Q: A tryptophan on a target loop lies between the binder's two helices. The target is a histidine phosphatase family protein from a Caldilineaceae bacterium: MTAPKEPLRMEINRIKRLTVVRHGRATEAGNAEDDQARTLVKKGAKDLRRLTRVLQRLDPPVDLLVTSPAVRAVQSAEVLADCIGYEGRLLVEDEIYGATPATLLHVVSNLPESAEHVMLVGHNPGMEGLISGLCAGSSLRLNMHLSTGGLAHMELEIYWWQQVRWGCGELQMFVNPKRMPKG

The starting minibinder is: QKRELITLEEFKQIMAERLEIIIENMELEAEENGGEIDYEKLGNRLAKFGEIKEKHLAKFEEIAKENQ

Folding the sequences together gives this model.
């Protein structure tokens, strides 16, 4: 009598991590055509640096930084990269600028599968809708405000980024840097 | 870290579910943006789906060789 054959098994990580950040405070638009050129102001950079201790405690650390092409978002991503010692390239994703929550979901679904913890730097109202959709099943369900420089950290119960869907997320942190103690 | 072990049968079930999610997300984006499904995006998503499937099937074959 022979023993039953054991099935082959493969190890896989069943969690992806997503940290979303709304860009820091930026200059006022001089006119509508200059919106993408608005820059991060000193106060905005300062707010983002207040996130350093929170970001340094995230485990695993951010291994991919993705940003809107808007100057204020790129500059915010650069500040955040410095805060956490991130030495990789910033991935600029044009679709983030002005995106609806569903378009942001598409952006998340298309992230490189080798990344385990992605930081996404973008804008409201799309970012608020993305958080609400991932964590509560609808982009319109949560009554919350993501401030400039604000951060949300989520665990997504998916094996691959392409599996992302509304309701797959658990909100782990929601931080307004303006409410954090001064150093 | 939440690592787990999955079988080939479980992997196939997960891949089938994933295909349904791809279509669902494409429909959501089309509806929310007031447009039709972008077939170029769908094609790219299906190509990526195939790449991931092939990579992991190759991993099962590799594990099978190691267990000889």
């Amino acid at each position: 009598m022979t023993a039953p054959k054991e099935p082959l098994r493969m190890e896989i990580n069943r969690i992806k991590r997503l940290t979303v950040v709304r860009h820091g405070r930026a200059t006022e638009a001089g006119n509508a055509e200059d919106d993408q050129a608005r820059t991060l102001v000193k106060k905005g950079a300062k707010d983002l640096r207040r996130l350093t201790r929170v970001l340094q405690r995230l485990d695993p650390p951010v291994d991919l930084l993705v940003t809107s092409p808007a100057v204020r978002a790129v500059q915010s991503a650069e500040v955040l990269a410095d805060c956490i010692g991130y030495e990789g390239r910033l991935l600029v994703e044009d679709e983030i600028y002005g995106a609806t929550p569903a378009t942001l979901l598409h952006v998340v679904s298309n992230l490189p599968e080798s990344a385990e913890h992605v930081m996404l730097v973008g804008h409201n109202p799309g970012m608020e809708g993305l958080i609400s959709g991932l964590c509560a099943g609808s982009s319109l369900r949560l009554n919350m405000h993501l401030s400039t420089g604000g951060l949300a950290h989520m665990e997504l119960e998916i094996y691959w980024w392409q599996q992302v869907r509304w309701g797959c997320g658990e909100l782990q942190m929601f931080v307004n840097p303006k409410r954090m103690p001064k150093g | 870290q939440k690592r787990e072990l999955i079988t080939l049968e479980e992997f196939k079930q997960i891949m089938a579910e994933r295909l349904e999610i791809i279509i669902e997300n494409m429909e959501l984006e089309a509806e929310e943006n007031g447009g039709e499904i972008d077939y170029e995006k769908l094609g790219n998503r299906l190509a990526k789906f195939g790449e991931i499937k092939e990579k992991h099937l190759a991993k099962f074959e590799e594990i099978a060789k190691e267990n000889q």

How do they meet?

A: The binder's helices gather around that residue, Trp160, and a short binder strand pairs with the target strand carrying Met10 and Ile12. All structures and outcomes here are predictions, with no affinity measurements behind them.

Q: Each step mutates the binder, starting from the best design so far. What about asparagine 25 to glutamine, lysine 48 to arginine and histidine 56 to glutamate?

A: This is expected to hurt, and no reliable complex emerges. Originally Asn25 hydrogen-bonds to the target's Val164 backbone, Lys48 to its Asn110 and Leu111 backbone, and His56 rests on its Met10 and Trp160. Any of these mutations could be responsible.

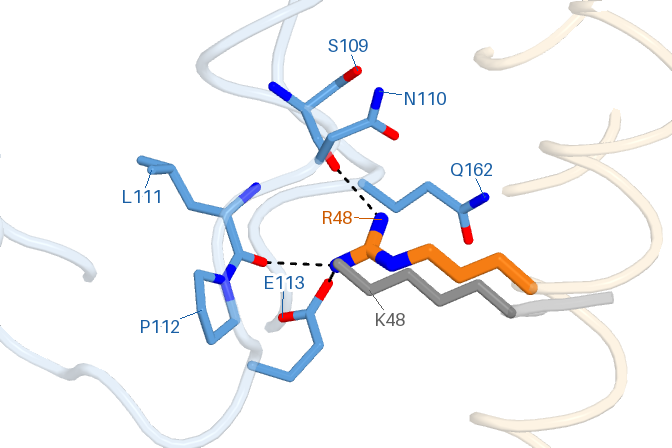
Lysine 48 to arginine near target Asn110 and Leu111, with the old side chain gray, the new orange and target residues blue. Each close-up shows one of several predicted models, with close polar atoms joined by dashes; the discussion ignores those that don't recur across predictions.

Q: Lysine 2 to arginine, with leucine 28 to isoleucine?

A: The prediction hardly moves. Arg2, in the opening loop, gains a salt bridge to target Glu157, while Ile28, in the first helix, largely loses touch with target Ala102 and Trp166. These may cancel.

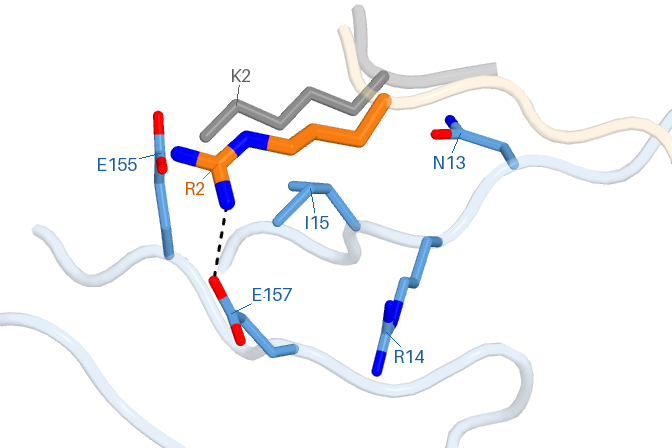
Lysine 2 to arginine near target Arg14 and Glu157.

Q: Asparagine 25 to tryptophan and arginine 45 to tyrosine?

A: The pair comes out behind in the prediction, with no dependable pose. Tryptophan may be too bulky beside target Leu105, and tyrosine is unlikely to reproduce Arg45's hydrogen bonds to target His106 and Ser109.

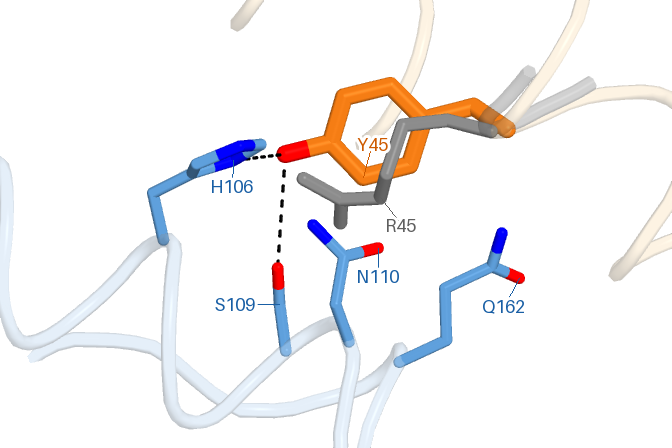
Arginine 45 to tyrosine near target His106 and Ser109.

Q: Arginine 45 to alanine and lysine 48 to arginine?

A: The predicted effect is strongly positive, and both are carried forward. On the second helix, Ala45 gives up target His106 and Ser109 but keeps its backbone bond to target Gln162. Arg48 bonds to the target backbone at Ser109 and Leu111 and adds a salt bridge to Glu113. Shrinking residue 45 may make room for the arginine, though neither mutation appears alone.

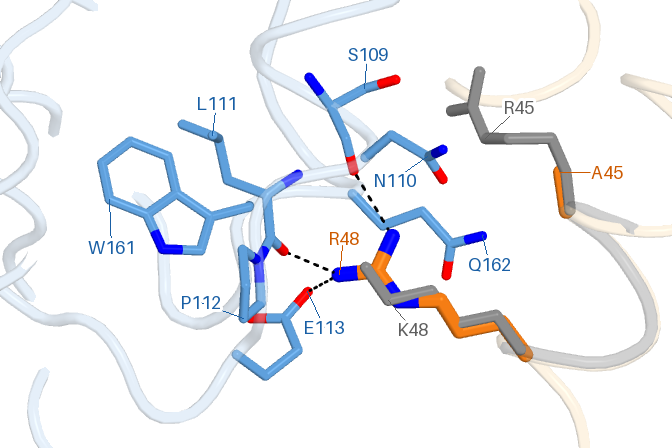
Arginine 45 to alanine and lysine 48 to arginine near target Ser109, Leu111 and Glu113.

Q: Glutamate 29 to tyrosine, glutamate 32 to arginine and alanine 45 to proline?

A: These fall far behind in the prediction, leaving the placement uncertain. The glutamates had hydrogen-bonded to target Thr103 and Thr100, which larger residues may not manage, and proline could distort the second helix.

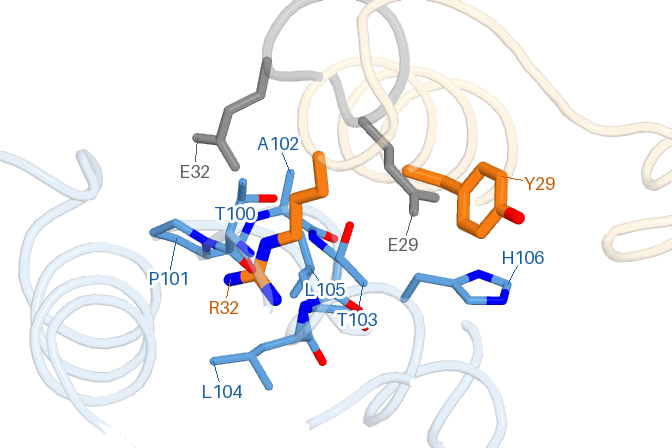
Glutamate 29 to tyrosine and glutamate 32 to arginine, overlaid on the earlier pose near target Thr100 and Thr103.

Q: Methionine 26 to glutamine and phenylalanine 60 to methionine?

A: They are expected to hurt. Residue 26 only grazes target His106 either way. Phe60 covers target Leu8, Arg9 and Met10, whereas methionine misses Arg9, so the broad ring probably fits better.

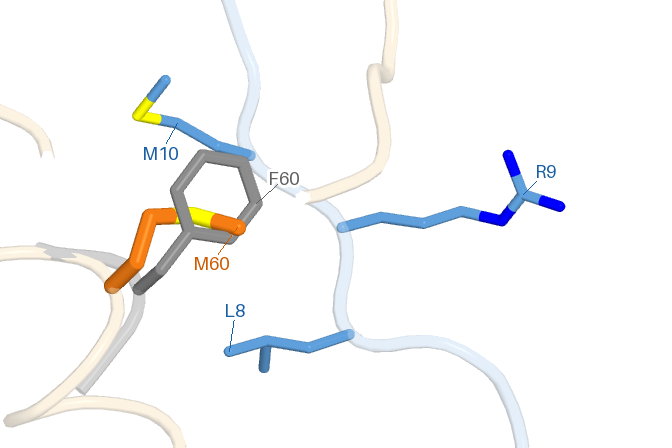
Phenylalanine 60 to methionine beside target Leu8, Arg9 and Met10.

Q: Glutamine 1 to tyrosine and arginine 48 to tyrosine?

A: The predicted effect is strongly negative, with no trustworthy pose. Gln1 had hydrogen-bonded to target Asn13 and Glu116. Tyr48 lacks the positive charge that suited target Glu113, a plausible cause.

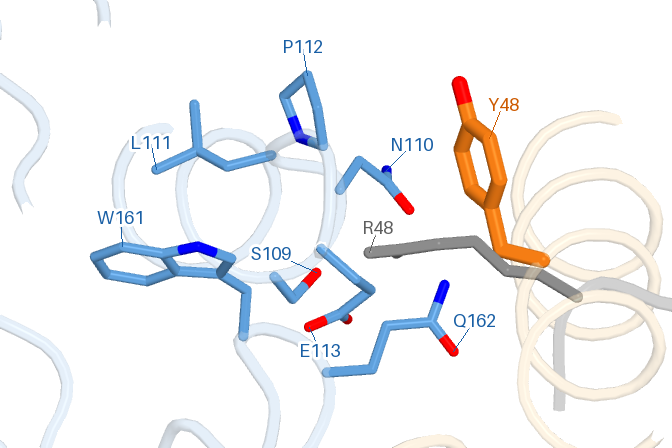
Arginine 48 to tyrosine near target Leu111 and Glu113.

Q: Glutamate 24 to lysine, lysine 41 to leucine and arginine 48 to alanine?

A: This is expected to hurt badly, and the model finds no convincing complex. The original residues formed salt bridges with target Arg165, Glu95 and Glu113, respectively. Their replacements cannot, and Lys24 would face a like charge.

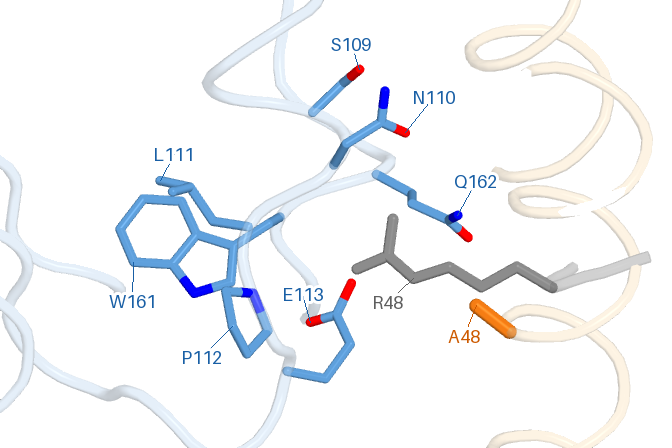
Arginine 48 to alanine near target Ser109 and Glu113.

Q: Alanine 45 to arginine, histidine 56 to asparagine and isoleucine 63 to leucine?

A: The design comes out far behind in the prediction, without a settled pose. Restoring Arg45 may crowd Arg48, but the other mutations could equally disturb the packing on target Met10 and Trp160.

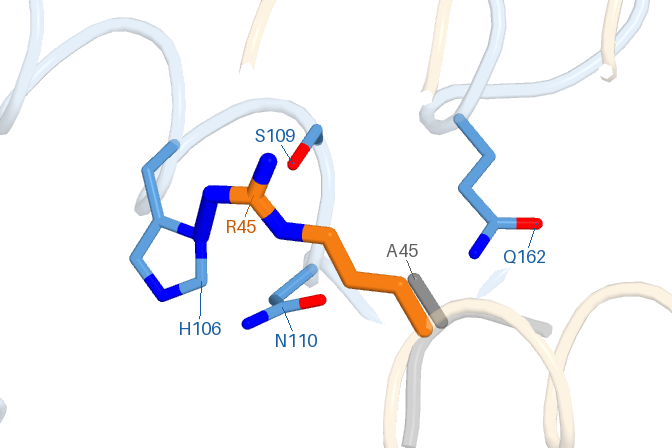
Alanine 45 to arginine near target His106 and Ser109.

Q: Lysine 2 to proline, lysine 12 to leucine and arginine 18 to leucine?

A: Together they come out far ahead in the prediction, and all are kept. Pro2 preserves the backbone bond to target Arg14, and residue 12 has no lasting target contact before or after. Leu18 loses a hydrogen bond to target Gln162 but still lies against it and Gln163. Binder Phe49 gains a backbone bond to that Gln162. A compact nonpolar residue 18 may let the helices settle closer, though the credit cannot be divided.

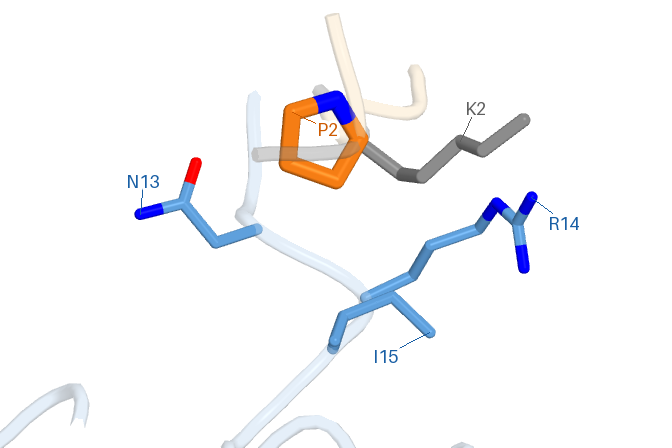
Lysine 2 to proline beside target Arg14 and Ile15.

Q: Threonine 7 to tryptophan and lysine 41 to histidine?

A: The predicted effect is sharply negative, and the docking becomes unreliable. Thr7, just past the binder's strand, sat against target Pro7 and Arg9, where tryptophan may not fit. Histidine, shorter and mostly neutral, probably forfeits the salt bridge to target Glu95.

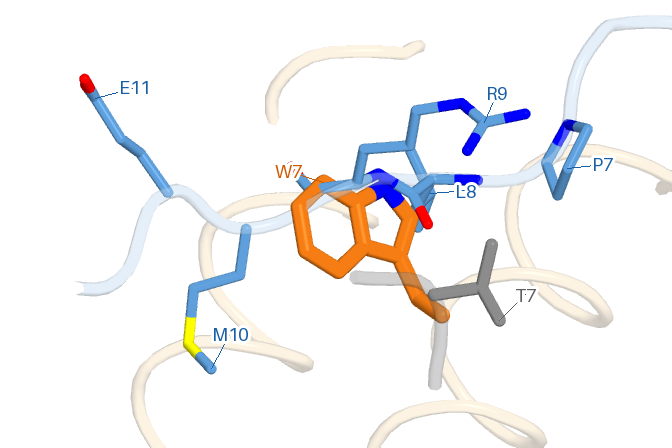
Threonine 7 to tryptophan, overlaid on the earlier pose near target Pro7 and Arg9.

Q: Phenylalanine 11 to leucine and isoleucine 52 to proline?

A: These are expected to hurt considerably. Leu11 still touches target Trp160, but Pro52 loses isoleucine's contact with Trp160 and Gln162, keeping only Glu113. Proline also cannot donate a backbone hydrogen bond, so it likely weakens the second helix.

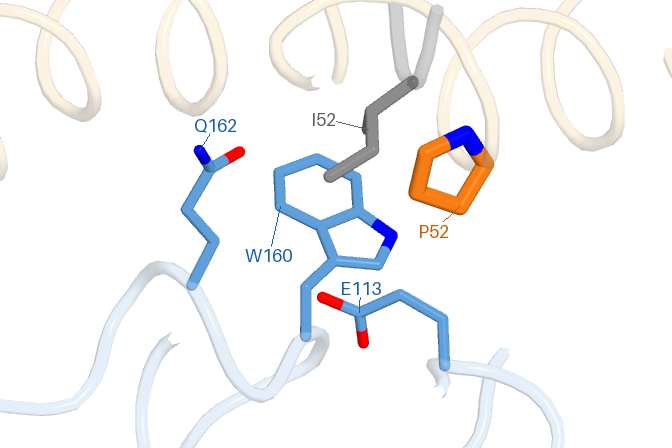
Isoleucine 52 to proline near target Glu113, Trp160 and Gln162.

Q: Proline 2 to arginine and lysine 53 to tyrosine?

A: The prediction is about level. Arg2 keeps the backbone bond to target Arg14 and adds a salt bridge to Glu157, while residue 53 stays off the interface. Proline therefore seems dispensable here.

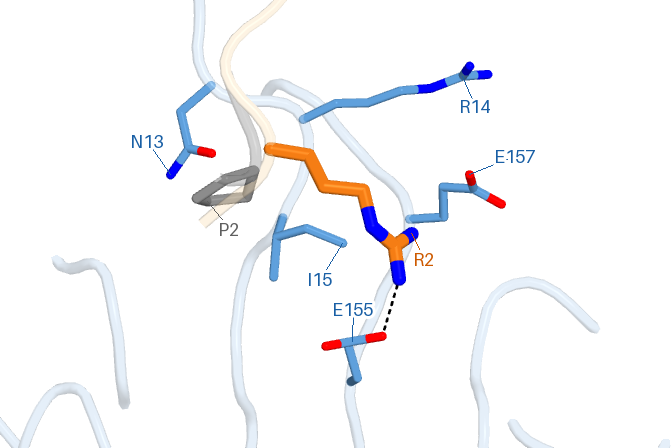
Proline 2 to arginine near target Arg14 and Glu157.

Q: Isoleucine 21 to serine and arginine 48 to methionine?

A: The predicted effect is negative. Ser21 loses isoleucine's packing on target Gln163 and Arg165, and binder Glu24's salt bridge to Arg165 disappears too. Met48 still touches target Asn110 and Gln162, but cannot supply arginine's hydrogen bonds or charge.

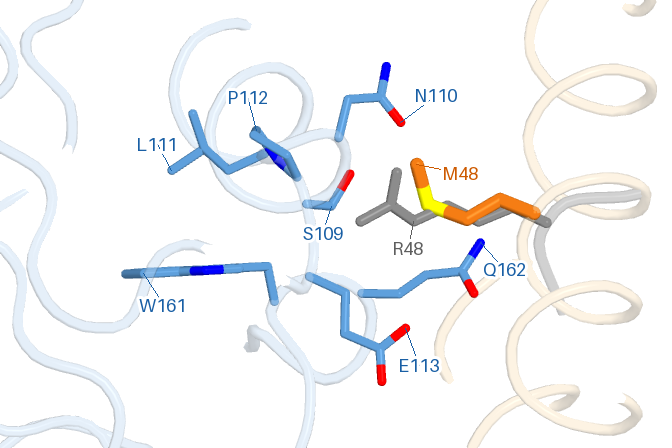
Arginine 48 to methionine near target Asn110, Glu113 and Gln162.

Q: Isoleucine 6 to methionine and isoleucine 14 to valine?

A: The predicted effect is neutral, so neither is kept. Met6 preserves the strand's backbone bond to target Met10, while its side chain trades Met10 for Tyr159. Val14 still meets target Tyr159 and Trp160. Similar nonpolar residues seem tolerated.

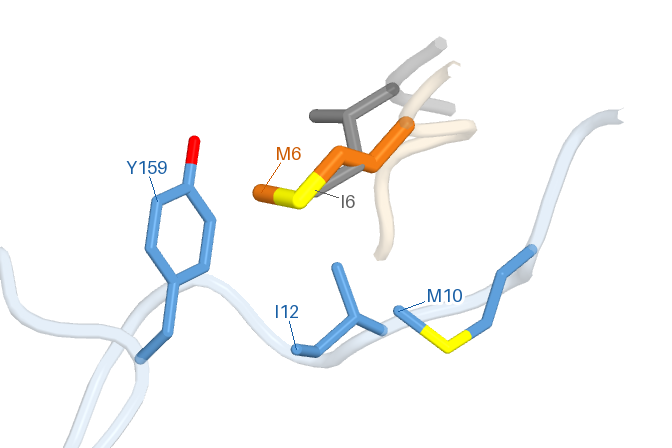
Isoleucine 6 to methionine near target Met10, Ile12 and Tyr159.

Q: Proline 2 to tyrosine, leucine 18 to lysine and glutamate 32 to threonine?

A: The set lands far behind in the prediction. Tyr2 adds a hydrogen bond to target Glu155, and Lys18 shifts from target Gln162 to Trp160. Thr32 loses glutamate's bonds to target Thr100 and Ala102, and binder Asn33 releases target Thr100 and Thr103, suggesting that this end of the helix loosens.

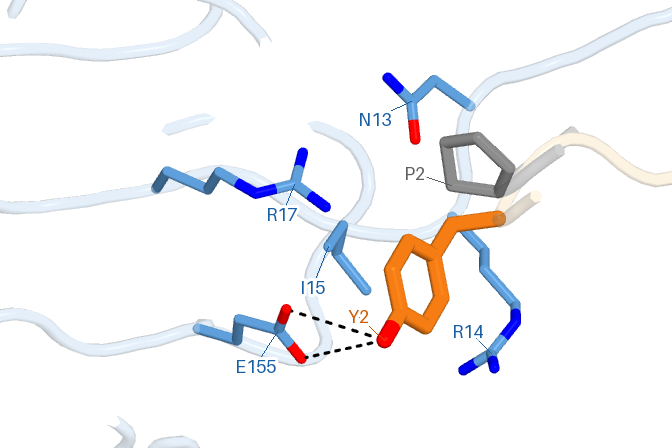
Proline 2 to tyrosine near target Arg14, Arg17 and Glu155.

Q: Leucine 5 to alanine, leucine 18 to lysine and asparagine 67 to glutamate?

A: This is expected to hurt. Ala5 loses the strand's packing on target Glu11, while Glu67 gains contact with target Leu8. Lys18 hydrogen-bonds to target Gln162, but binder Phe49's backbone bond to it vanishes. That bond was also absent with Arg18, hinting that long charged side chains interfere.

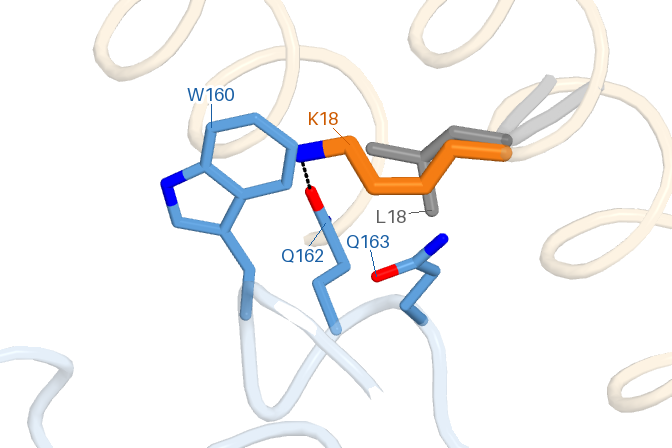
Leucine 18 to lysine near target Trp160, Gln162 and Gln163.

Q: Which design is best overall?

A: The one combining Ala45 and Arg48 with Pro2, Leu12 and Leu18. It is predicted to be far ahead of the start, with a confidently modelled interface.

Its sequence is: QPRELITLEEFLQIMAELLEIIIENMELEAEENGGEIDYEKLGNALARFGEIKEKHLAKFEEIAKENQ

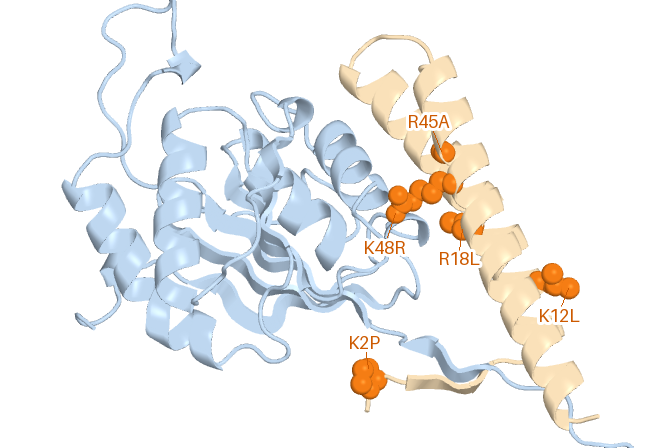
The final complex, with the target pale blue, the binder pale orange and side chains that differ from the start as orange spheres.

Q: What does this target want from a binder?

A: The predictions favor a strand, through binder residues 4 to 6, paired with the target backbone, and nonpolar side chains at binder positions 11, 14, 15 and 52 around target Trp160. They favor keeping binder His56 beside that tryptophan, Phe60 over target Leu8 to Met10, and Leu18 and Ile21 along target Gln162 to Arg165.

On the polar side, the favored binder has Arg48 facing target Glu113, with a small residue at 45. It retains Glu24 and Lys41 opposite target Arg165 and Glu95, Asn25 at the target's Val164 backbone, and Glu29, Glu32 and Asn33 by target Thr100 and Thr103.

Binder position 2 seems flexible. The predictions disfavor helix prolines, lost charge pairs and bulky rings at binder positions 7, 25 or 48, though each of these appears only alongside other mutations.